# Edits to a minibinder against a YceI-like protein

The exposed edge of a β-strand offers backbone groups for hydrogen bonding, but a partner can use them only if its side chains also fit the neighboring surface. That was the problem posed by this site on a lipid/polyisoprenoid-binding YceI-like domain-containing protein from Alphaproteobacteria.

Target sequence: MVYFAMGPIDEVFWQTEPELFASLPGGAAIIDWFGFMPSFHDAHLADLTISNGTATIKIDAFRMTSEVDERGYFILDRHAQVTIAIGKVSGLLLRGDAQSIISQLGIRRIAEDRKISNTCVGPRAGDFEVSFDTSYGMEGTIFGEEVVLSLTPENPS

Starting binder, 66 residues: MDLSLRIILVDDVAIFYVNGDEIFRIPPDGRFEIAILLDDDGRPGLFVAYFYDEDGNRLFEYIVRE

Computed backbone of the complex, before any changes:
């Protein structure tokens, strides 16, 4: 039986350290684009790919402004697709439904080796963990040795 | 031997591709479980995907074993 370890189910979701995010390739540019480290809350998880040991998460993201429209909703701007590329992936665990509105997403280095199966060597201390959940119960975690971030503004004309 | 997965999420539908071929399309209330464990060369030690309807019936499975 394959044993899945997505982290403690009842734990409060952990947050990305801003200094780590800024230190990742591409992280500073994302912060400059939005004016802050994005949480990805309410962003759309559009695409998840794993090929040749690299996993790629594509997120349709935005900035929430302090202005409201005529319906009372905050006006959104600076729409961009953020790509999180995780290299040398050791494991990907994903479950839930097709709802793709992100509730939270975090990137961290793990402090100790993780056992994610009974049969394979799991991720090791110092590797990255990228974890997320959605508003309706999709959740995922990806372990890898490298993380590279990039940004593609929407409608870059 | 290349093995790739792509999941596209549009309008509460998840579309799953393996090596470029659509293998399953999950409707809004369906569920899935996926585990991929890779060795140091990026080859799968385990690739398992299970797909369910909203009542928990297994509709489809995709399994690659070493």
């Amino acid at each position: 039986m394959v044993y899945f370890a997505m982290g403690p189910i009842d734990e409060v979701f952990w947050q990305t350290e801003p200094e780590l995010f800024a230190s990742l390739p591409g992280g500073a540019a994302i912060i400059d684009w939005f004016g802050f480290m994005p949480s990805f809350h309410d962003a759309h998880l559009a695409d998840l790919t794993i090929s040749n040991g690299t996993a790629t998460i594509k997120i349709d993201a935005f900035r929430m402004t302090s202005e409201v429209d005529e319906r009372g909703y905050f006006i959104l701007d600076r729409h961009a697709q953020v790509t999180i590329a995780i290299g040398k992936v050791s494991g990907l665990l994903l479950r839930g439904d097709a709802q793709s509105i992100i509730s939270q997403l975090g990137i961290r280095r793990i402090a100790e080796d993780r056992k994610i199966s009974n049969t394979c060597v799991g991720p090791r201390a110092g590797d990255f963990e990228v974890s997320f959940d959605t508003s309706y119960g999709m959740e995922g975690t990806i372990f890898g040795e490298e993380v590279v971030l990039s940004l593609t503004p929407e409608n870059p004309s | 031997m290349d093995l790739s997965l792509r999941i596209i999420l549009v309008d509460d539908v998840a579309i799953f591709y393996v090596n470029g071929d659509e293998i399953f399309r999950i409707p809004p209330d369906g569920r899935f479980e996926i585990a991929i464990l890779l060795d140091d060369d990026g080859r799968p030690g385990l690739f398992v995907a299970y797909f369910y309807d909203e009542d928990g019936n297994r509709l489809f499975e995709y399994i690659v074993r070493e």

The binder's first strand paired with the target's backbone at A46, L48 and I50, and its fourth strand ran along target residues S90 to G96. Each variant was made from the best design so far, called the baseline, and compared with it. All structures and binding effects here are model predictions, and experiments might show something different.

## R31S

Binder R31, on the fourth strand, lay against target G96 and formed a salt bridge with D97. With serine there, predicted affinity decreased, and the edit was dropped. The short side chain hardly reached either target residue, which probably accounted for the decline. Binder S4 also lost its packing against target S51.

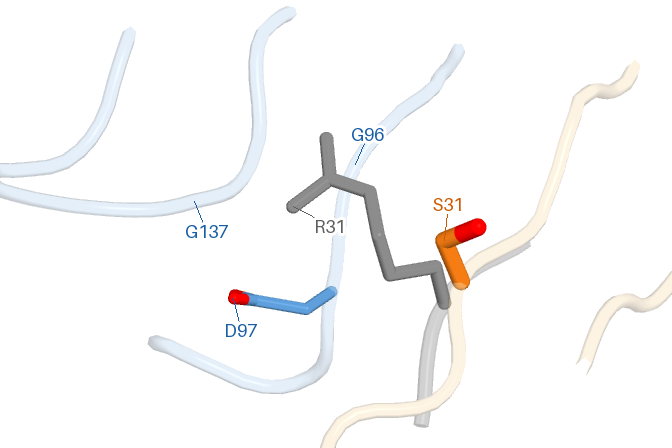
R31S beside target G96, D97 and G137, with the old side chain in gray, the new one in orange and target residues in blue. Each close-up shows one of several predicted models, with close polar atoms joined by dashes; the text counts only contacts that most of the models share.

## I34Y

In the middle of the fourth strand, binder I34 met target L94 through both backbone hydrogen bonding and packing. The tyrosine variant ranked far worse and was discarded. No reliable bound arrangement emerged, so the cause is uncertain, but a large ring with a polar tip may have been hard to fit against the leucine.

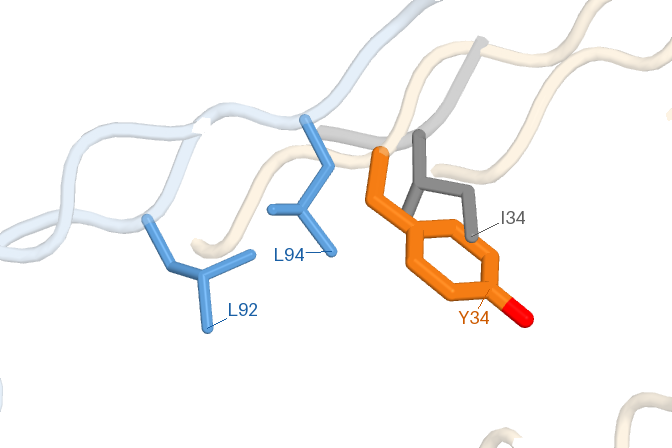
I34Y with target L92 and L94.

## A35K

The next binder residue, A35, rested against target F4. Lysine greatly reduced predicted binding, leaving the starting design in place. The complex could not be modelled with confidence. A long, charged chain was plausibly a poor substitute for a methyl group beside a nonpolar ring.

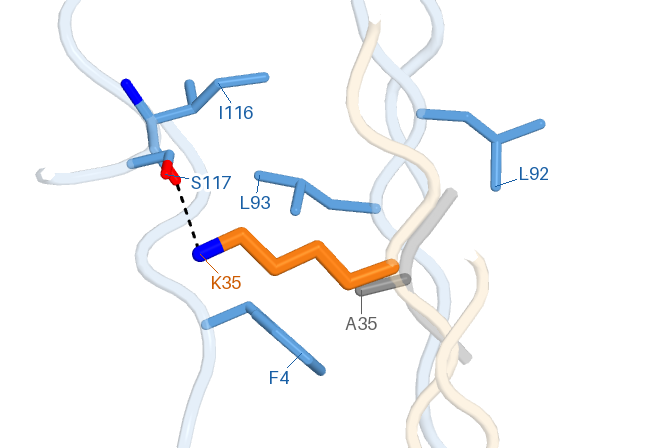
A35K among target F4, L92, L93, I116 and S117.

## L9F

Binder L9, on the first strand, made backbone hydrogen bonds to target H44 and A46 and packed against L45, A98, S100 and M138. Phenylalanine strengthened the modelled interaction, and this variant became the baseline.

The hydrogen bonds persisted, and the ring exchanged the contact with target A98 for one with A46. Its broader face probably filled this largely nonpolar patch more fully, although binder I7 stopped packing against target L48.

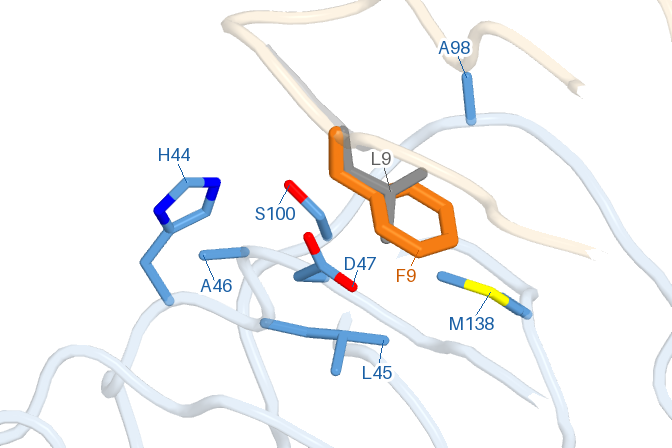
L9F with target H44, L45, A46, D47, A98, S100 and M138.

## I36Y

On the fourth strand, binder I36 packed against target I50 and L92 and hydrogen-bonded to the L92 backbone. Predicted binding was essentially unchanged with tyrosine, so the edit was not kept.

Y36 retained the hydrogen bonding and the target I50 contact but packed on V89 in place of L92. Binder L38 shifted its packing from target V89 to S90 and lost its backbone pairing there, while binder S4 lost its packing on target S51. Gains and losses may have cancelled.

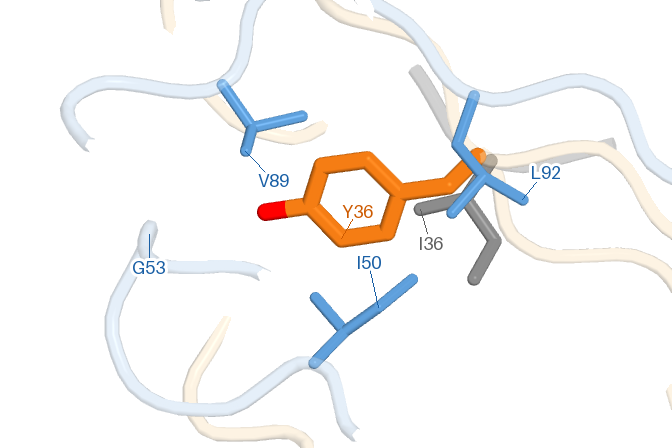
I36Y near target I50, G53, V89 and L92.

## R43D

Binder R43 sat in a loop without lasting contact with the target. Reversing its charge with aspartate gave about the same rank, and the baseline stood. D43 found no steady partner either, which likely explains why the charge mattered so little.

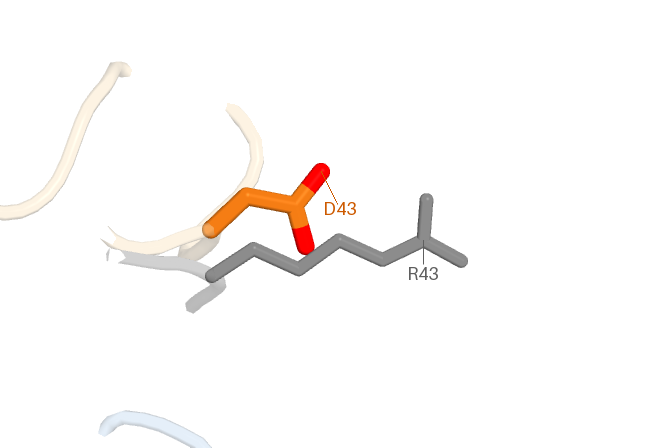
R43D, with no target residue close enough to be drawn.

## I7A

By this stage, binder I7 on the first strand engaged target L48 only through the backbone. When it was shortened to alanine, predicted affinity increased, and the edit was carried forward.

A7 kept the backbone pairing, while binder F9 lost its packing on target A46. The contacts do not explain the gain, though a smaller side chain may have eased crowding between the strands.

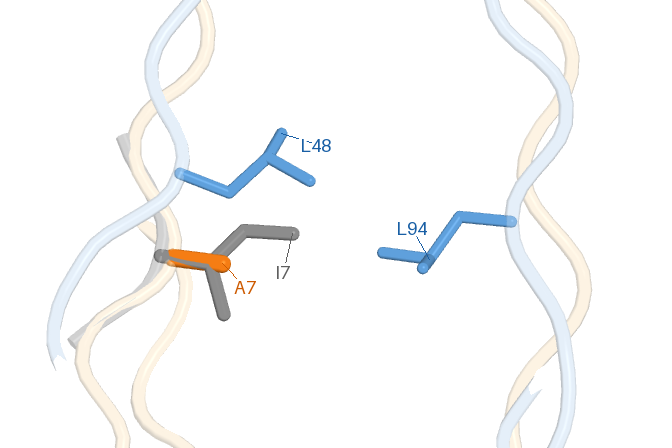
I7A with target L48 and L94.

## I8V, I36Y and V48E

Binder I8, on the first strand, only grazed target A46 and D47. Binder I36 still packed against target I50 and L92, and binder V48, on the fifth strand, had no consistent partner. With valine, tyrosine and glutamate in these respective positions, the modelled interface improved, and all three edits entered the baseline.

V8 remained marginal, Y36 preserved the isoleucine's contacts, and E48 hydrogen-bonded to target Y3. Binder S4 gained a hydrogen bond to target S51, while binder R6 lost packing on target T49. The added polar contacts may have helped, but no single edit can be credited, and I36Y alone had been neutral on an earlier baseline.

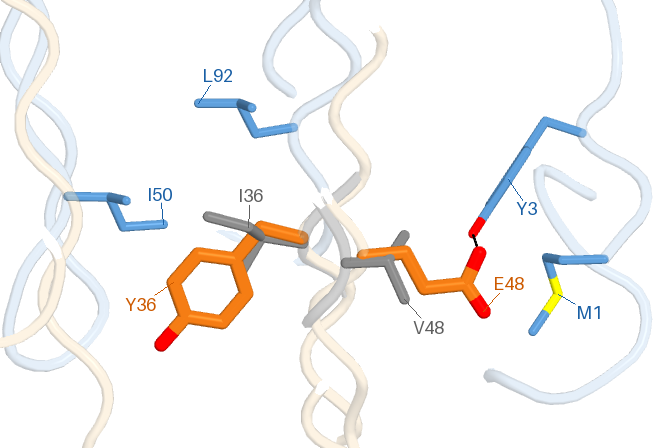
I36Y and V48E with target M1, Y3, I50 and L92.

## A35L, L37I and D40L

On the binder's fourth strand, A35 now touched target Y3, and L37 touched target I116 and C120. Binder loop residue D40 lay near the like charge of target E145. Together, the three edits left predicted binding about level and were not adopted.

L35 packed on target V2 instead, I37 kept only the I116 contact, and L40 reached target S90. Binder I34 also gained target L92. Any relief of charge repulsion may have been offset by the altered packing, but the effects could not be separated.

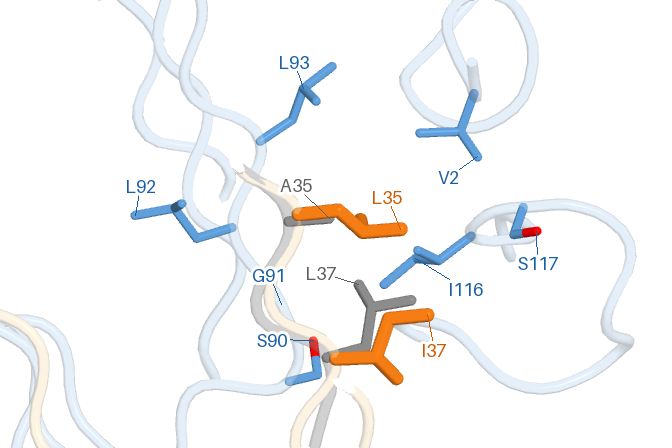
L37I and A35L with target V2, S90, G91, L92, L93, I116 and S117.

## A14I, A35L and F60N

Binder A14, on the second strand, packed against target A98, and binder A35 against target Y3. Binder F60, on the sixth strand, made no sustained target contact. The combined edits made the modelled interaction much weaker and were rejected.

I14 still met target A98, L35 added L93, and N60 stayed out of the interface. Binder Y36 gained target V89, but binder L38 lost both that contact and its backbone pairing with S90. The hydrogen bond from binder S4 to target S51 also disappeared. Added bulk may have displaced the strands, or removing phenylalanine may have loosened the binder's own fold.

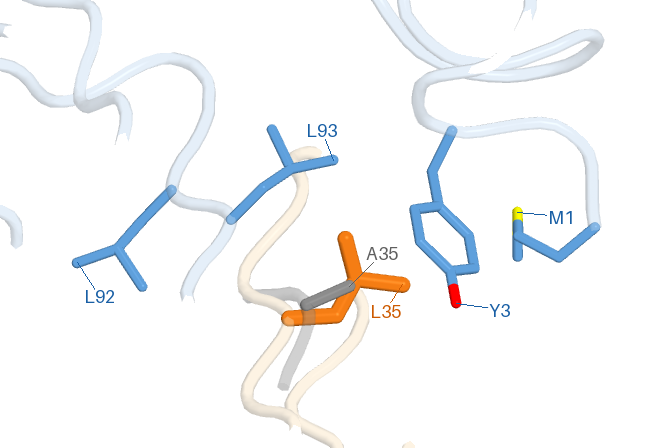
A35L with target M1, Y3, L92 and L93.

## A35L

Here the binder's A35, which packed on target Y3, was changed to leucine alone. The variant ranked worse, so alanine stayed. L35 touched both Y3 and L93 of the target, showing that extra contact need not mean a better fit. Together with the lysine result, this suggested limited room. The steeper fall in the preceding variant probably involved its other edits too.

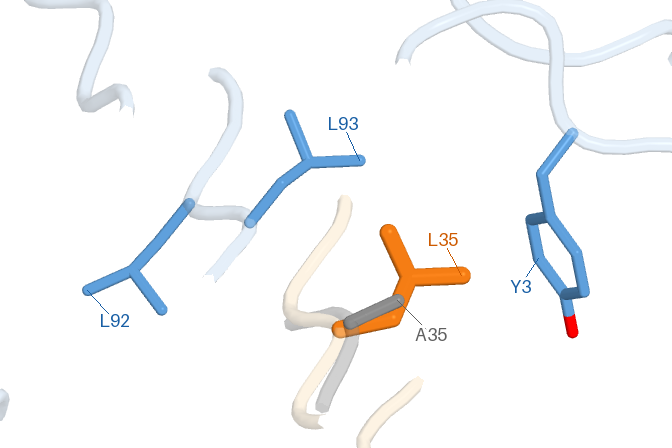
A35L beside target Y3, L92 and L93.

## F9R, I26A and A35G

Binder F9 packed against target L45, A46, S100 and M138 and hydrogen-bonded through its backbone to H44 and A46. Binder loop residue I26 just brushed target A98, and binder A35 rested on target Y3. With all three replaced, predicted affinity decreased sharply, and the baseline was retained.

The prediction gave no dependable placement of the binder. Arginine could have put a charge into a nonpolar patch, glycine could have destabilized the fourth strand, and alanine could have removed internal packing. None was tested separately.

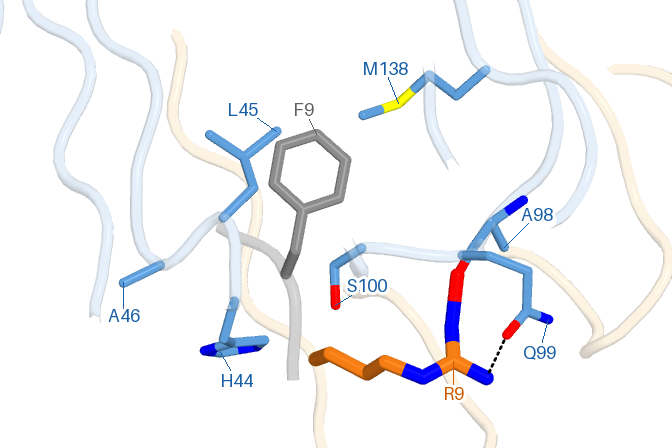
F9R among target H44, L45, A46, A98, Q99, S100 and M138.

## S4T

Just before the first strand, binder S4 packed against target S51 and hydrogen-bonded to it. The modelled interface deteriorated with threonine, and serine was kept. T4 made the same contacts, so they offer no explanation, though its branched side chain may have suited the loop less well.

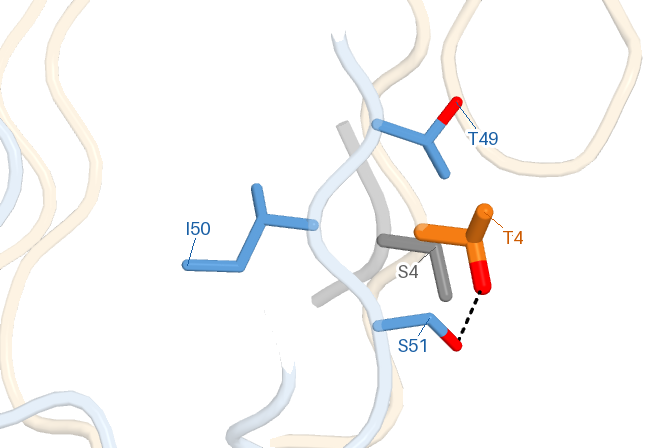
S4T with target T49, I50 and S51.

## V13H

Binder V13, on the second strand, made only glancing contact with target A98. Histidine produced no appreciable change in predicted binding and was not retained. It remained just as peripheral, so its polar ring probably had little to engage.

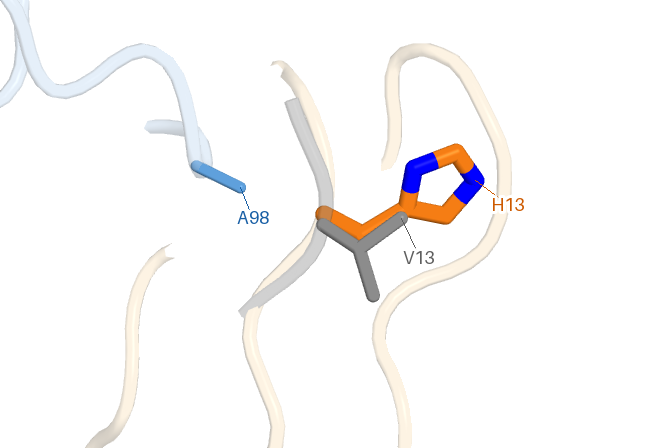
V13H near target A98.

## N19D

Binder N19 occupied a loop with no regular target partner. The aspartate variant ranked about level with the baseline, which was kept. D19 likewise stayed clear of the target, presumably leaving its new charge with little influence. Binder R43 gained packing on target V121 without evident benefit.

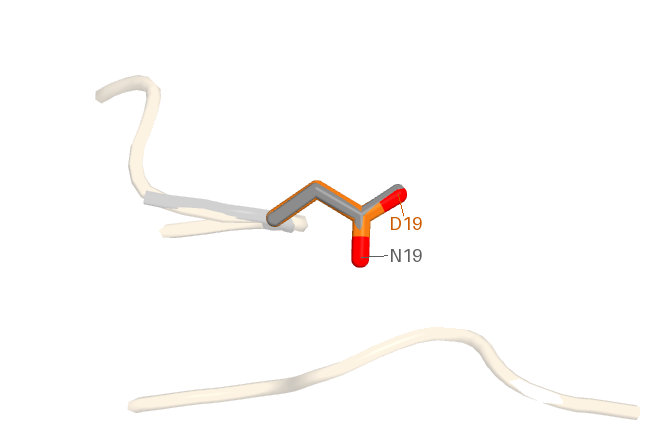
N19D, with no target residue near enough to be shown.

## R31T

In the current baseline, binder R31 packed on target G96 but no longer formed a salt bridge with D97. Threonine left the modelled interaction about as strong as before and was not adopted. Unlike the earlier serine, it maintained the G96 packing. That difference may explain the two outcomes, although threonine also had no salt bridge to lose.

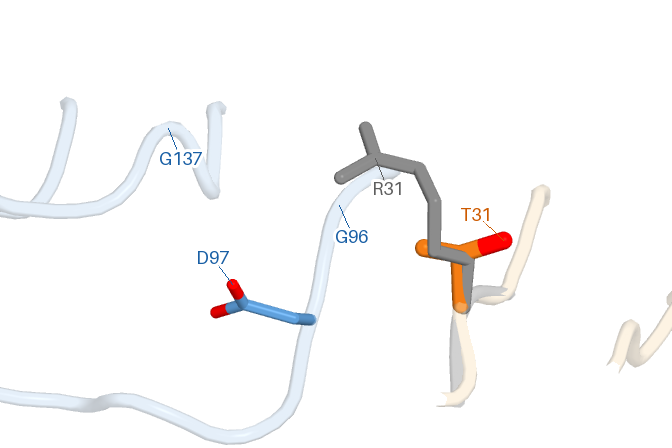
R31T with target G96, D97 and G137.

## I34E

Binder I34 still packed against target L94 and paired with its backbone. Predicted binding was greatly reduced by glutamate, and the edit was discarded. E34 kept the backbone pairing but lost the packing, and binder S4 lost its hydrogen bond to target S51. Since both tyrosine and glutamate fared badly, this position appeared to need a compact, nonpolar side chain.

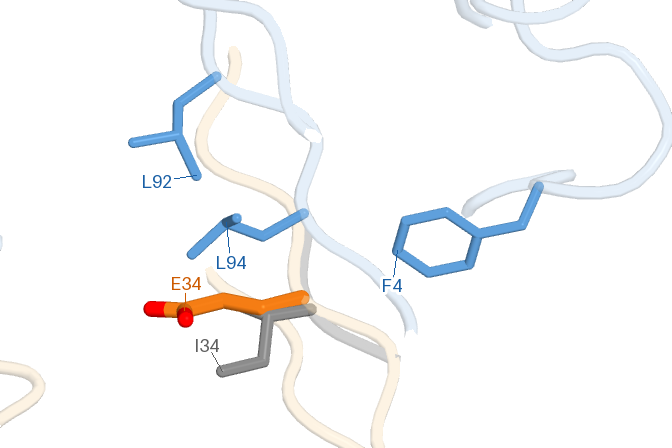
I34E with target F4, L92 and L94.

## G45W

Binder G45, in a loop, lay at the edge of contact with target C120. With tryptophan, the rank scarcely moved, and glycine remained. W45 packed on target T119, but binder L37 lost target C120 and binder S4 lost its hydrogen bond to target S51. The large ring seemed to trade contacts without a net gain.

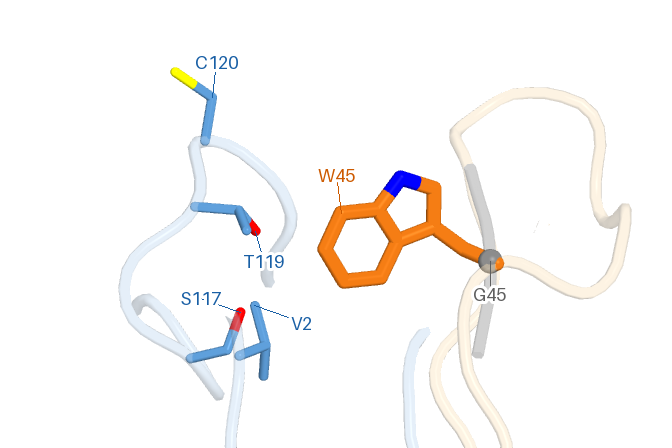
G45W with target V2, S117, T119 and C120.

## The resulting design

The best design overall carried I7A, I8V, L9F, I36Y and V48E. It ranked far better than the starting binder, and its interface was predicted with confidence.

Final sequence: MDLSLRAVFVDDVAIFYVNGDEIFRIPPDGRFEIAYLLDDDGRPGLFEAYFYDEDGNRLFEYIVRE

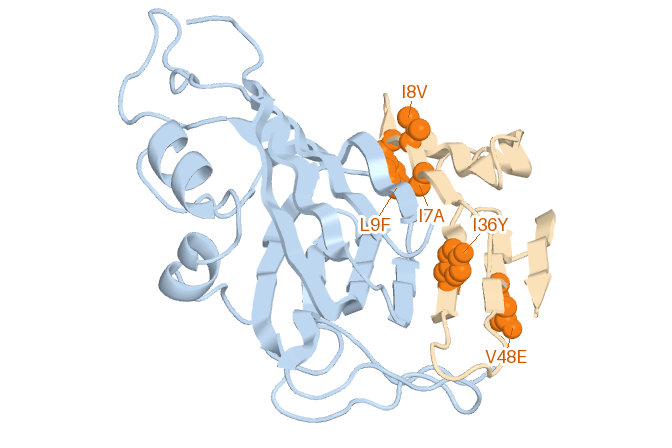
The whole final complex, with the target in pale blue, the binder in pale orange and side chains that differ from the start as orange spheres.

## What the predictions favor for this target

The predictions favored a binder that paired with two target strands. Binder positions 5, 7 and 9 bonded to the backbone of target I50, L48 and A46, and positions 32, 34, 36 and 38 to that of target G96, L94, L92 and S90.

Along these strands, the preferred binder side chains were phenylalanine at 9, against target L45 and M138, alanine at 7 and 35, and isoleucine at 34, against target L94. Position 36 accepted isoleucine or tyrosine. Binder L5, F32 and L38 supplied further nonpolar packing, though alternatives were not tested.

Around the edges, the models preferred serine to threonine at binder position 4 and a residue at 31 that could reach target G96. The best design also paired binder R6 with target D47, binder D41 with target R124 and binder E48 with target Y3, but their separate contributions were unknown.

The predictions argued against a charge or a large polar ring at binder position 34, and against longer side chains at 35. Edits at the peripheral positions 13, 19, 43 and 45 made little difference to predicted binding.